The target was a DinB family protein from Sporosarcina.

Target sequence: MRTLTIEILNQMNFTRLYTLGRLEKTIDAEWDTQPTGFSNTIRWNAGHIYVTLEYFVHLVDKEYEIVNAEWIPLFVRGSSPAIWEGDIPSNEEMVVALTEQTARLKEVLSGKIEEPLENPIDFGNHTIKTIGALILFAIWHEGLHTGIIDGLNRATVN

Starting minibinder sequence: SRREEIKAALRILYDALGEAYEEYQRLYERYEKTGDPELREELREVAEEFRAMARAIKALKRELRQ

Modelled complex:
């Protein structure tokens, strides 16, 4: 169904534009501030959004080559800024990568949204059975972490 | 051809990267439940695997571009 496919991809793009808008308003020096009560930083959350989506697409398309694979140990769930080693992407590099990611994935996922997963993904009481459902989960996941970015911004301004 | 060999090696590396990602998540879930410091060391070891694979991918992609 082209209408549902278009709506899912449009939602992915809208969610990313919202995230980028929050990052654009973030003062450069605040990307690495960790206020009391937070487990991470704006940079970590932005990178986590990025690497999680790259992994999800590789999971459903084994021919998909993860872009910026060197970022995985920096941003995968379970990592944190406290243990960072190596080249940490700059604010500009992350904004560019986030911008390019959804444009690239719109092409990669075109025609695939309604396809069933060969191996359904079980998240406890929730089972993801199609590529479109996984992208909807990724949209929710981005919204969660962009909400944390908003919280971090409010905590550092005040 | 050399180009085809590089593409096959890249596929192997990206498959391994995906497997390492899943292993990292399994170790992290156990670490969250137990706090076992040996699991933290295992997580660091998988992070090194990510770095090694990323370096190999970068080198192969550079060669592919010639």
């Amino acid at each position: 169904m082209r209408t549902l496919t278009i709506e899912i991809l449009n939602q992915m793009n809208f969610t990313r534009l919202y995230t980028l808008g929050r990052l654009e308003k973030t003062i450069d020096a605040e990307w690495d501030t960790q206020p009391t009560g937070f487990s991470n930083t704006i940079r970590w959350n932005a990178g986590h959004i990025y690497v999680t989506l790259e992994y999800f697409v590789h999971l459903v398309d084994k021919e998909y080559e993860i872009v910026n694979a060197e970022w995985i140990p920096l941003f995968v769930r379970g990592s944190s800024p406290a243990i960072w080693e190596g080249d940490i992407p700059s604010n500009e590099e992350m904004v560019v990568a986030l911008t390019e990611q959804t444009a690239r994935l719109k092409e990669v996922l075109s025609g695939k949204i309604e396809e069933p997963l060969e191996n359904p993904i079980d998240f406890g009481n929730h089972t993801i059975k199609t590529i479109g459902a996984l992208i909807l989960f990724a949209i929710w996941h981005e919204g969660l972490h962009t909400g944390i970015i908003d919280g971090l911004n409010r905590a550092t301004v005040n | 051809s050399r180009r085809e060999e590089i593409k096959a090696a890249l596929r192997i590396l990206y498959d391994a990267l995906g497997e390492a990602y899943e292993e990292y998540q399994r170790l992290y879930e156990r670490y969250e439940k137990t706090g076992d410091p040996e699991l933290r060391e295992e997580l660091r070891e998988v992070a090194e695997e990510f770095r090694a694979m990323a370096r190999a991918i970068k080198a192969l992609k550079r060669e592919l571009r010639q």

Every structure and binding outcome here was computed rather than measured.

The first design made the change Y14E+L17I+R51Q, and the predicted outcome for binding was a steep decline. On the binder's first helix, Y14 had rested against target E65 and I66, and L17 against target I66 and I72. The variant could not be placed reliably, perhaps because the new glutamate was repelled by target E65. The starting binder remained the parent, the best design so far.

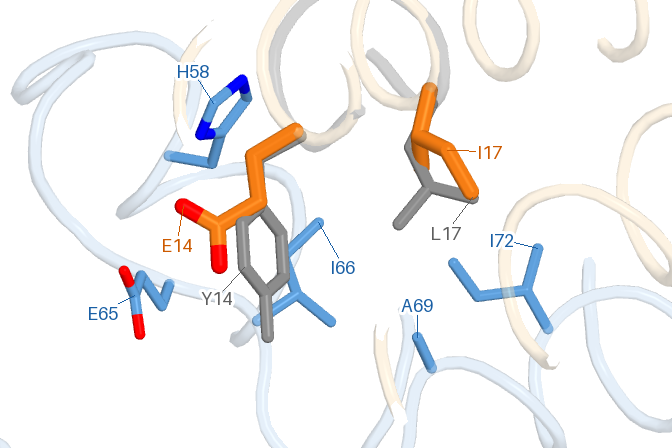
Y14E+L17I laid onto the parent's pose, with old side chains gray, new ones orange, and target H58, E65, I66 and I72 blue. Here and below, any dashes link polar atoms that lie close in one sampled model; some don't hold up in repeat predictions, and the text doesn't count them.

For the E22D+A47S+F50M design, predicted affinity stayed about level with the parent. The shorter D22 kept the hydrogen bond to target Y55, and M50, on the second helix, covered target I72 and P73 as phenylalanine had. A flexible hydrophobic chain apparently could stand in for that ring, but the parent was kept.

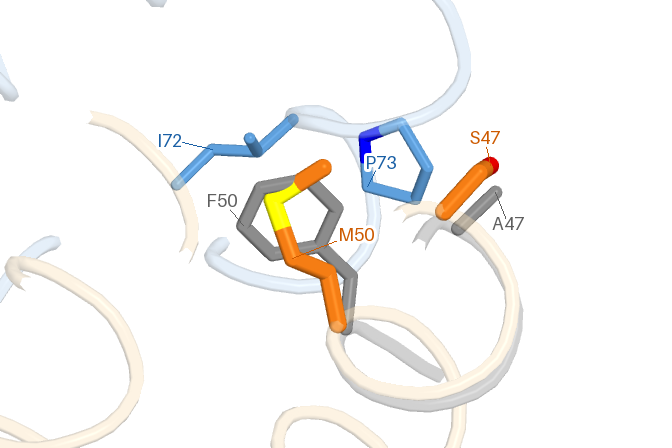
F50M+A47S beside target I72 and P73.

Introduced into the parent, Y14F+E22Q+R51T produced a loss in predicted binding. F14 preserved the tyrosine's contacts, and binder position 51 only grazed the target before and after. Q22 still touched target Y55 but no longer hydrogen-bonded to it, a plausible cost of exchanging a carboxylate for a weaker acceptor.

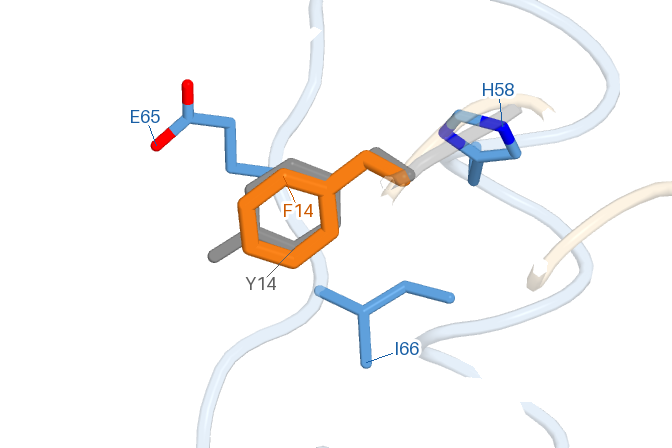
Y14F with target H58, E65 and I66.

The expected effect of D15E+E22D+A54Y on affinity was strongly detrimental. Binder A54 had sat against target A69 and E70; the tyrosine met only E70, and binder L17 came away from target I66 and I72. Since D22 kept its hydrogen bond and E15 stayed peripheral, the bulky ring may have propped the surfaces apart.

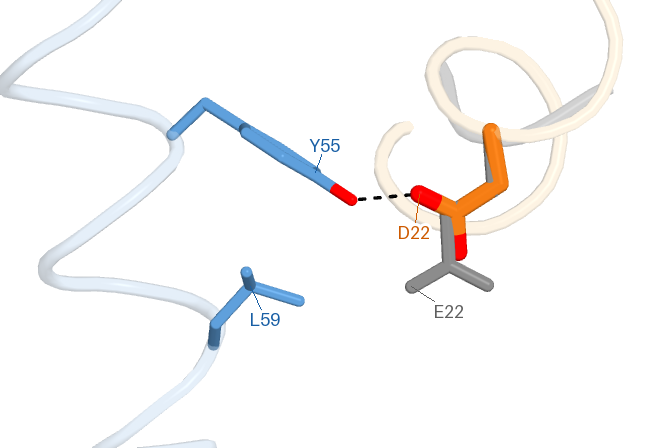
E22D with target Y55 and L59.

Next came Y14H+G18S+Y21M+Y28E, and the outcome was a large decline in modelled binding. Three binder tyrosines went at once: Y14 from target E65 and I66, Y21 from target Y55, I72 and V76, and Y28 from target R77 and G78. No dependable complex emerged, possibly because so much broad contact surface had been removed.

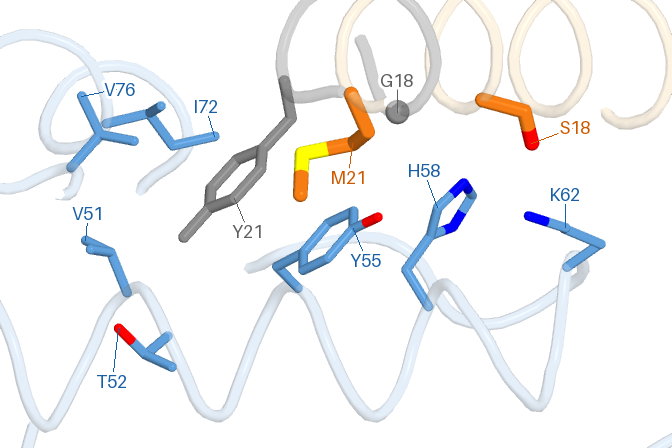
Y21M+G18S overlaid on the parent's pose, near target Y55, H58, I72 and V76.

With L10V+Y21F+Q25E, predicted affinity fell relative to the parent. F21 retained the tyrosine's neighbors and added target I66, while E25 replaced the glutamine's hydrogen bonds to target R77 with a salt bridge. Elsewhere, binder Y14 and E22 lost hydrogen bonds to target H58 and Y55, although binder R11 and G18 gained others. These mixed changes singled out no cause.

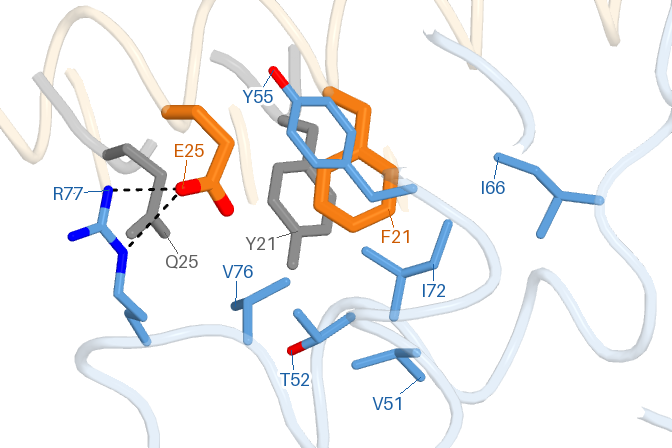
Y21F+Q25E among target Y55, I66, I72, V76 and R77.

Placing L10I+F50L+K61M in the parent produced a large loss in predicted binding. Binder F50 had covered target I72 and P73, and K61 had paired with target E65. Methionine could not supply that charge, and leucine may have fitted the patch poorly, but there was no trustworthy pose to settle the matter.

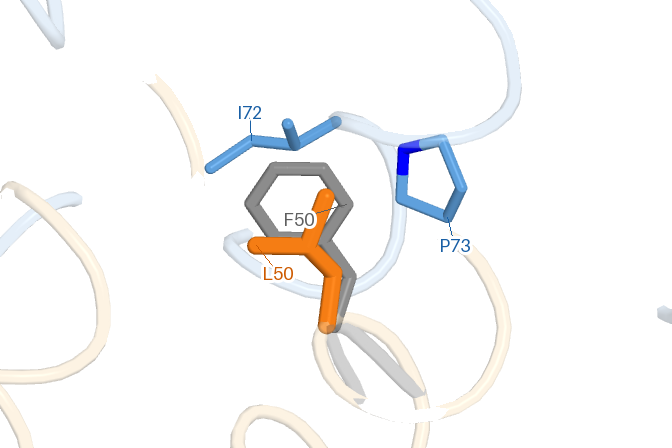
F50L laid onto the parent's pose, beside target I72 and P73.

The computed effect of L17N+Y21Q+A54Q on affinity was severely detrimental. Polar amides replaced binder side chains that had lain against target I66, A69, I72 and V76, and the binding mode became uncertain. Burying an amide without hydrogen-bond partners is costly, so this largely nonpolar surface probably suited them badly.

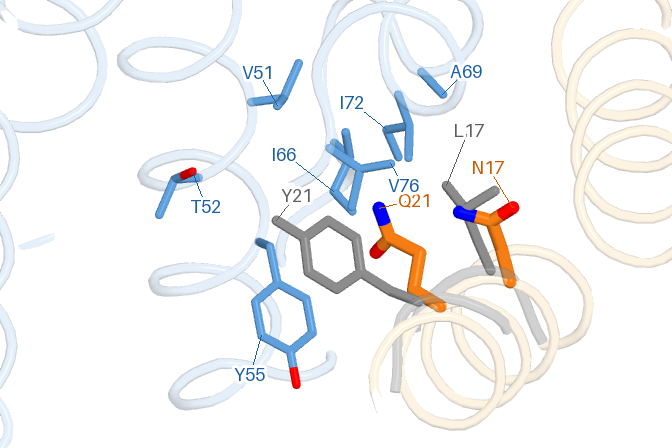
Y21Q+L17N overlaid on the parent's pose, with target Y55, I66, I72 and V76.

Another design carried L17D+Y21I+E22D, and the predicted result was a sharp decline in binding. It found no convincing position on the target. E22D had been tolerated before, so suspicion fell on placing a charge where binder L17 met target I66 and I72, and on shortening the reach of binder Y21.

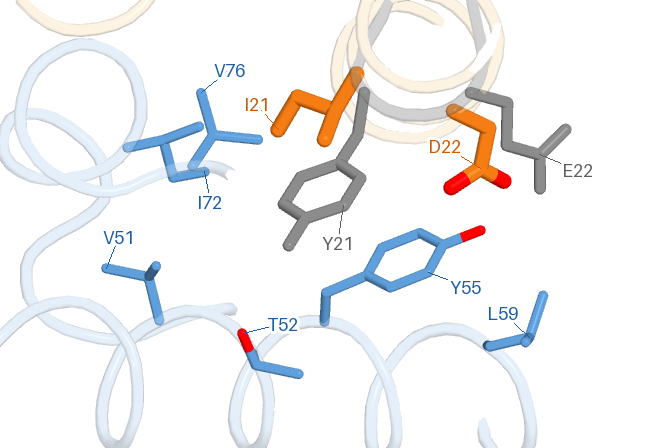
Y21I+E22D laid onto the parent's pose, near target Y55, L59, I72 and V76.

For R11S+L17V+Y21V+Y24F, expected affinity fell far below the parent's. Binder R11 had been marginal, and F24 kept a ring where tyrosine had met target V76 and G78. The valines were hydrophobic but perhaps too short to fill the space around target I72, though the pose was too uncertain to show it.

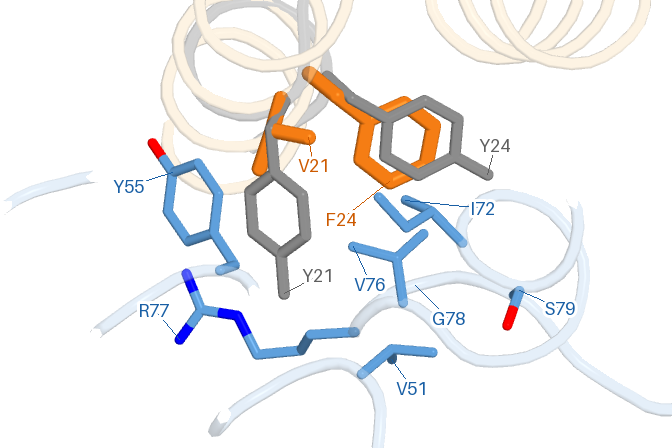
Y21V+Y24F with target Y55, I72, V76 and G78.

Introduced into the parent, A16R+G18V+F50M produced a gain in predicted binding. Binder G18 had only skimmed target H58, whereas valine settled against it. M50 touched target P73, and R16 made no lasting contact. The pose shifted: binder R11 formed a salt bridge with target E65, Y14 moved its hydrogen bonding from target H58 to the backbone of target I66, and L17 left target I66 and I72. Valine filling a gap was a plausible explanation, though it was never tested alone. This design became the parent.

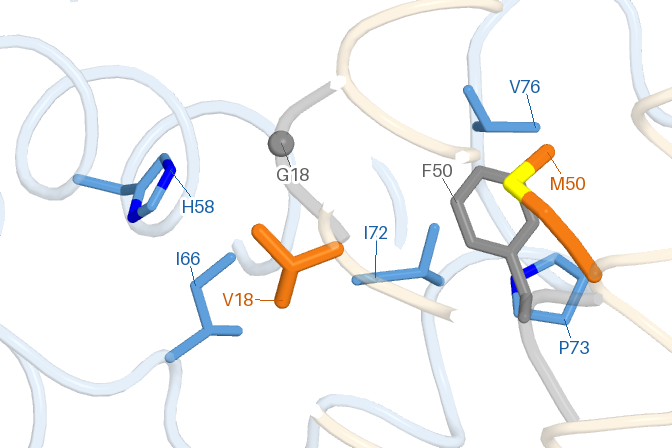
F50M+G18V with target H58, I66, I72 and P73.

Against this new parent, the modelled effect of Y21A+E22D+Q25T+R62N on affinity was detrimental. Binder Y21 had nestled among target Y55, I66, I72 and V76 and hydrogen-bonded to the backbone of target V51; alanine scarcely reached that pocket. N62 also gave up a salt bridge to target D87. These losses presumably outweighed new contacts, such as the hydrogen bond from D22 to target Y55.

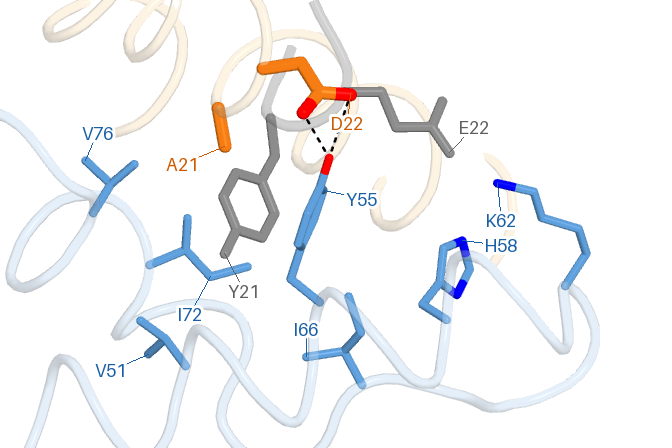
Y21A+E22D among target V51, Y55, H58, I72 and V76.

The parent then received Y14N+V18T+Y28L, and the outcome was essentially no change in predicted binding. N14 lost the ring's packing but preserved the hydrogen bond to the backbone of target I66. T18, shaped much like valine, stayed against target H58, and L28 still met target R77. Those contacts seemed sufficient, but the mutations were not carried forward.

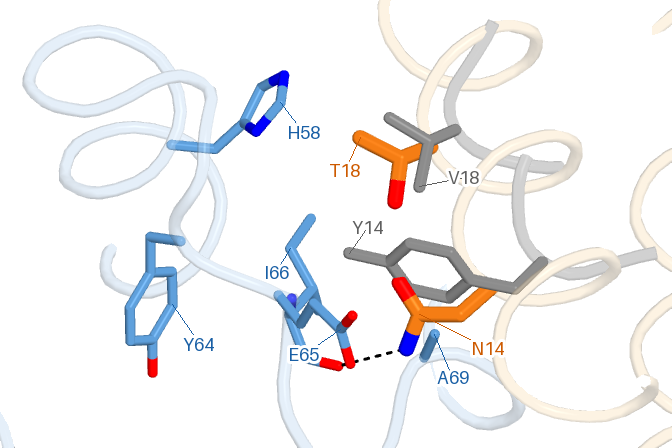
Y14N+V18T with target H58, E65, I66 and A69.

For Y24D+E29D+A54I, computed affinity dropped steeply. D24 lost the tyrosine's hydrogen bond to the backbone of target R77, although D29 gained a salt bridge to that arginine. I54 pressed against target A69, E70 and P73, while binder R11 and Y14 lost their polar links to target E65 and I66. Extra bulk at binder position 54 may again have disturbed the fit.

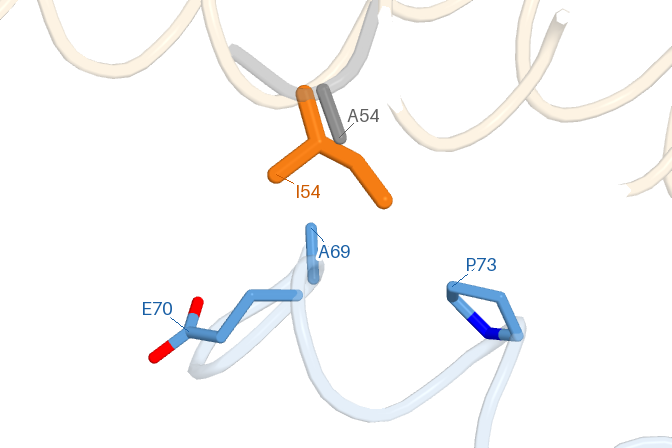
A54I beside target A69, E70 and P73, with the parent laid onto the new pose.

Adding L17H+K33R+K61E to the parent brought a large loss in expected binding. Binder K61 had formed a salt bridge with target E70, and glutamate put like charges together there instead. H17 hydrogen-bonded to the backbone of target A69, and R33 stayed clear of the interface. Repulsion was a likely contributor, though the more polar side chain at binder position 17 could also have hurt.

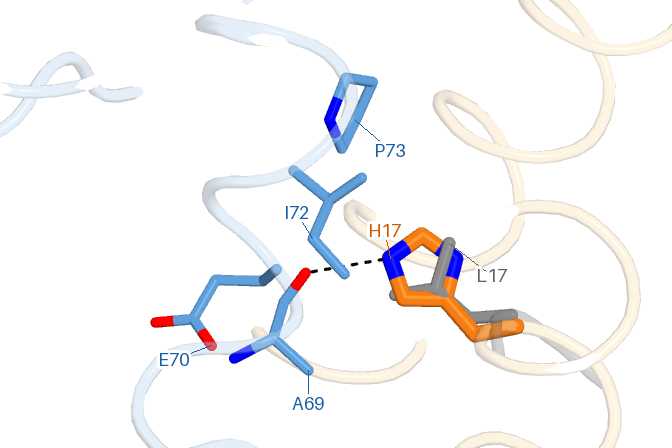
L17H with target A69, E70, I72 and P73.

The predicted effect of R11H+Q25V+M50N+K58H on affinity was heavily detrimental. H11 lost the salt bridge to target E65, V25 lost the hydrogen bond to target R77, and N50 set a polar group against target P73. Binder position 58 moved from target E70 to a hydrogen bond with target D87. Binder Y14 and Y21 also lost their bonds to the target backbone, so the damage may have been cumulative.

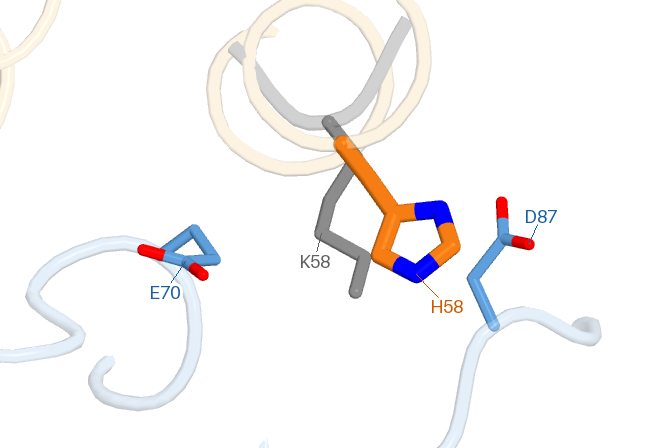
Binder mutation K58H with target E70 and D87.

The change Y21F+Q25M+A47H+K58R was made next, and the predicted outcome for binding was an improvement. F21 gave up a hydrogen bond but lay among target V51, Y55, I66, I72 and V76, while M25 kept contact with target Y55 and let go of target R77. On the second helix, H47 hydrogen-bonded to the backbone of target P73, where alanine had made no stable contact. R58 added a hydrogen bond to the backbone of target E70 and a salt bridge to target D87, and binder R51 and R55 paired with target E85. This wider polar network plausibly helped, although no single mutation could be credited. The design became the parent.

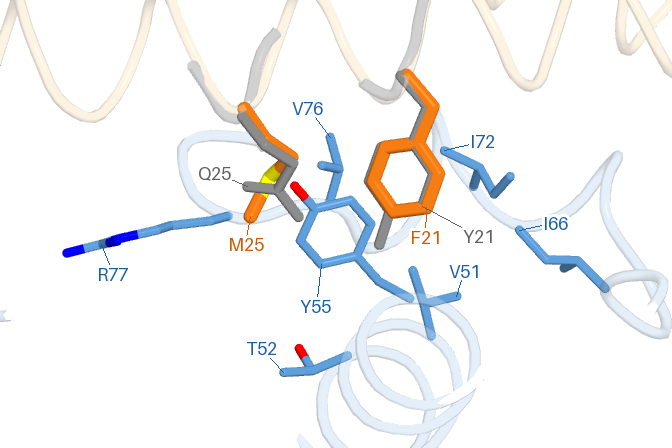
Y21F+Q25M among target V51, Y55, I66, I72, V76 and R77.

For Y14K+M25Y+M50Y+I57K, modelled affinity fell sharply relative to that parent. Lysines replaced binder Y14, which had lain along target E65, I66 and A69, and I57, which had leaned on target E70. Rigid rings replaced the methionines beside target Y55 and P73. No reliable pose remained, suggesting that positive charge near the target's acids could not compensate for altered packing.

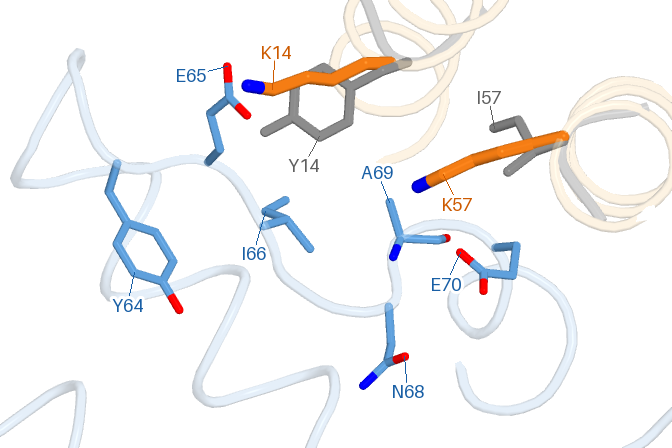
Y14K+I57K overlaid on the parent's pose, near target E65, I66, A69 and E70.

Introduced into the parent, R11K+K33Q+T34V produced little net change in predicted binding. K11 dropped the salt bridge to target E65, and binder R58 lost its own to target D87, while Q33 and V34 stayed off the interface. Neither bridge appeared essential, as is common for ion pairs exposed to water. The parent was retained.

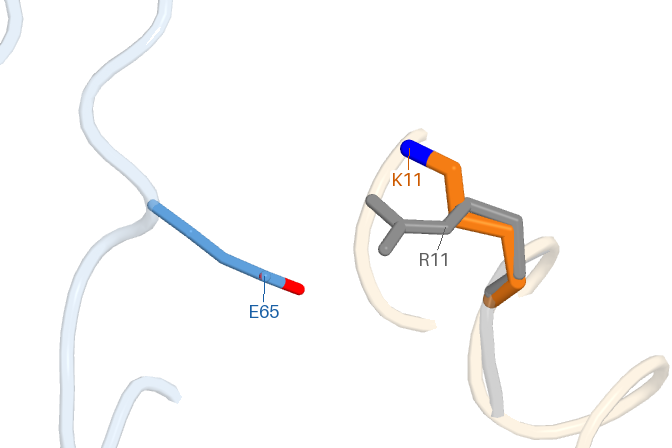
R11K with target E65.

The best design overall was therefore the starting binder with A16R+G18V+Y21F+Q25M+A47H+F50M+K58R. It was predicted to bind better than the start, and its interface was modelled with confidence.

Final sequence: SRREEIKAALRILYDRLVEAFEEYMRLYERYEKTGDPELREELREVHEEMRAMARAIRALKRELRQ

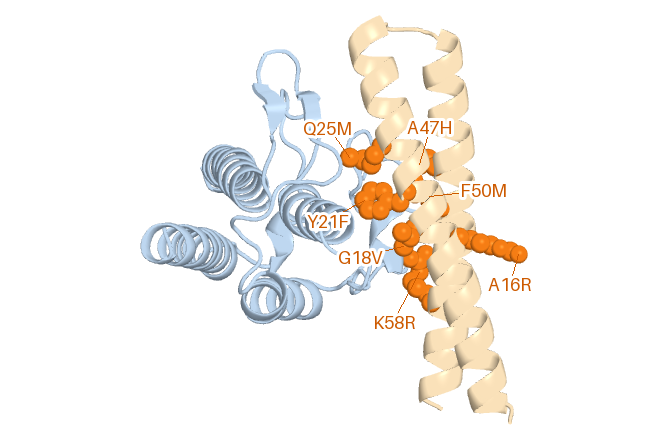
The whole final complex, with the target pale blue, the binder pale orange, and side chains that differ from the start as orange spheres.

So what did this target want from a binder? Mutations always came in groups, so each preference is an inference. On the first helix, the predictions favored an aromatic ring at position 21, filling the pocket formed by target V51, Y55, I66, I72 and V76, and leucine at 17. Around these they favored a compact valine or threonine at 18 against target H58, an acidic hydrogen-bond acceptor at 22, and uncharged side chains at 14 and 24 able to bond to the backbone of target I66 and R77.

On the second helix, the predictions favored methionine or phenylalanine at 50 over target P73, with histidine at 47 bonding to that proline's backbone. They also favored a small alanine at 54 and basic residues at 51, 55, 58, 61 and 62 facing target E70, E85 and D87. What they argued against was shrinking the binder's side chains at 17 and 21 or making them polar, putting a charge at 14, adding bulk at 54, or placing an acid at 61 beside target E70.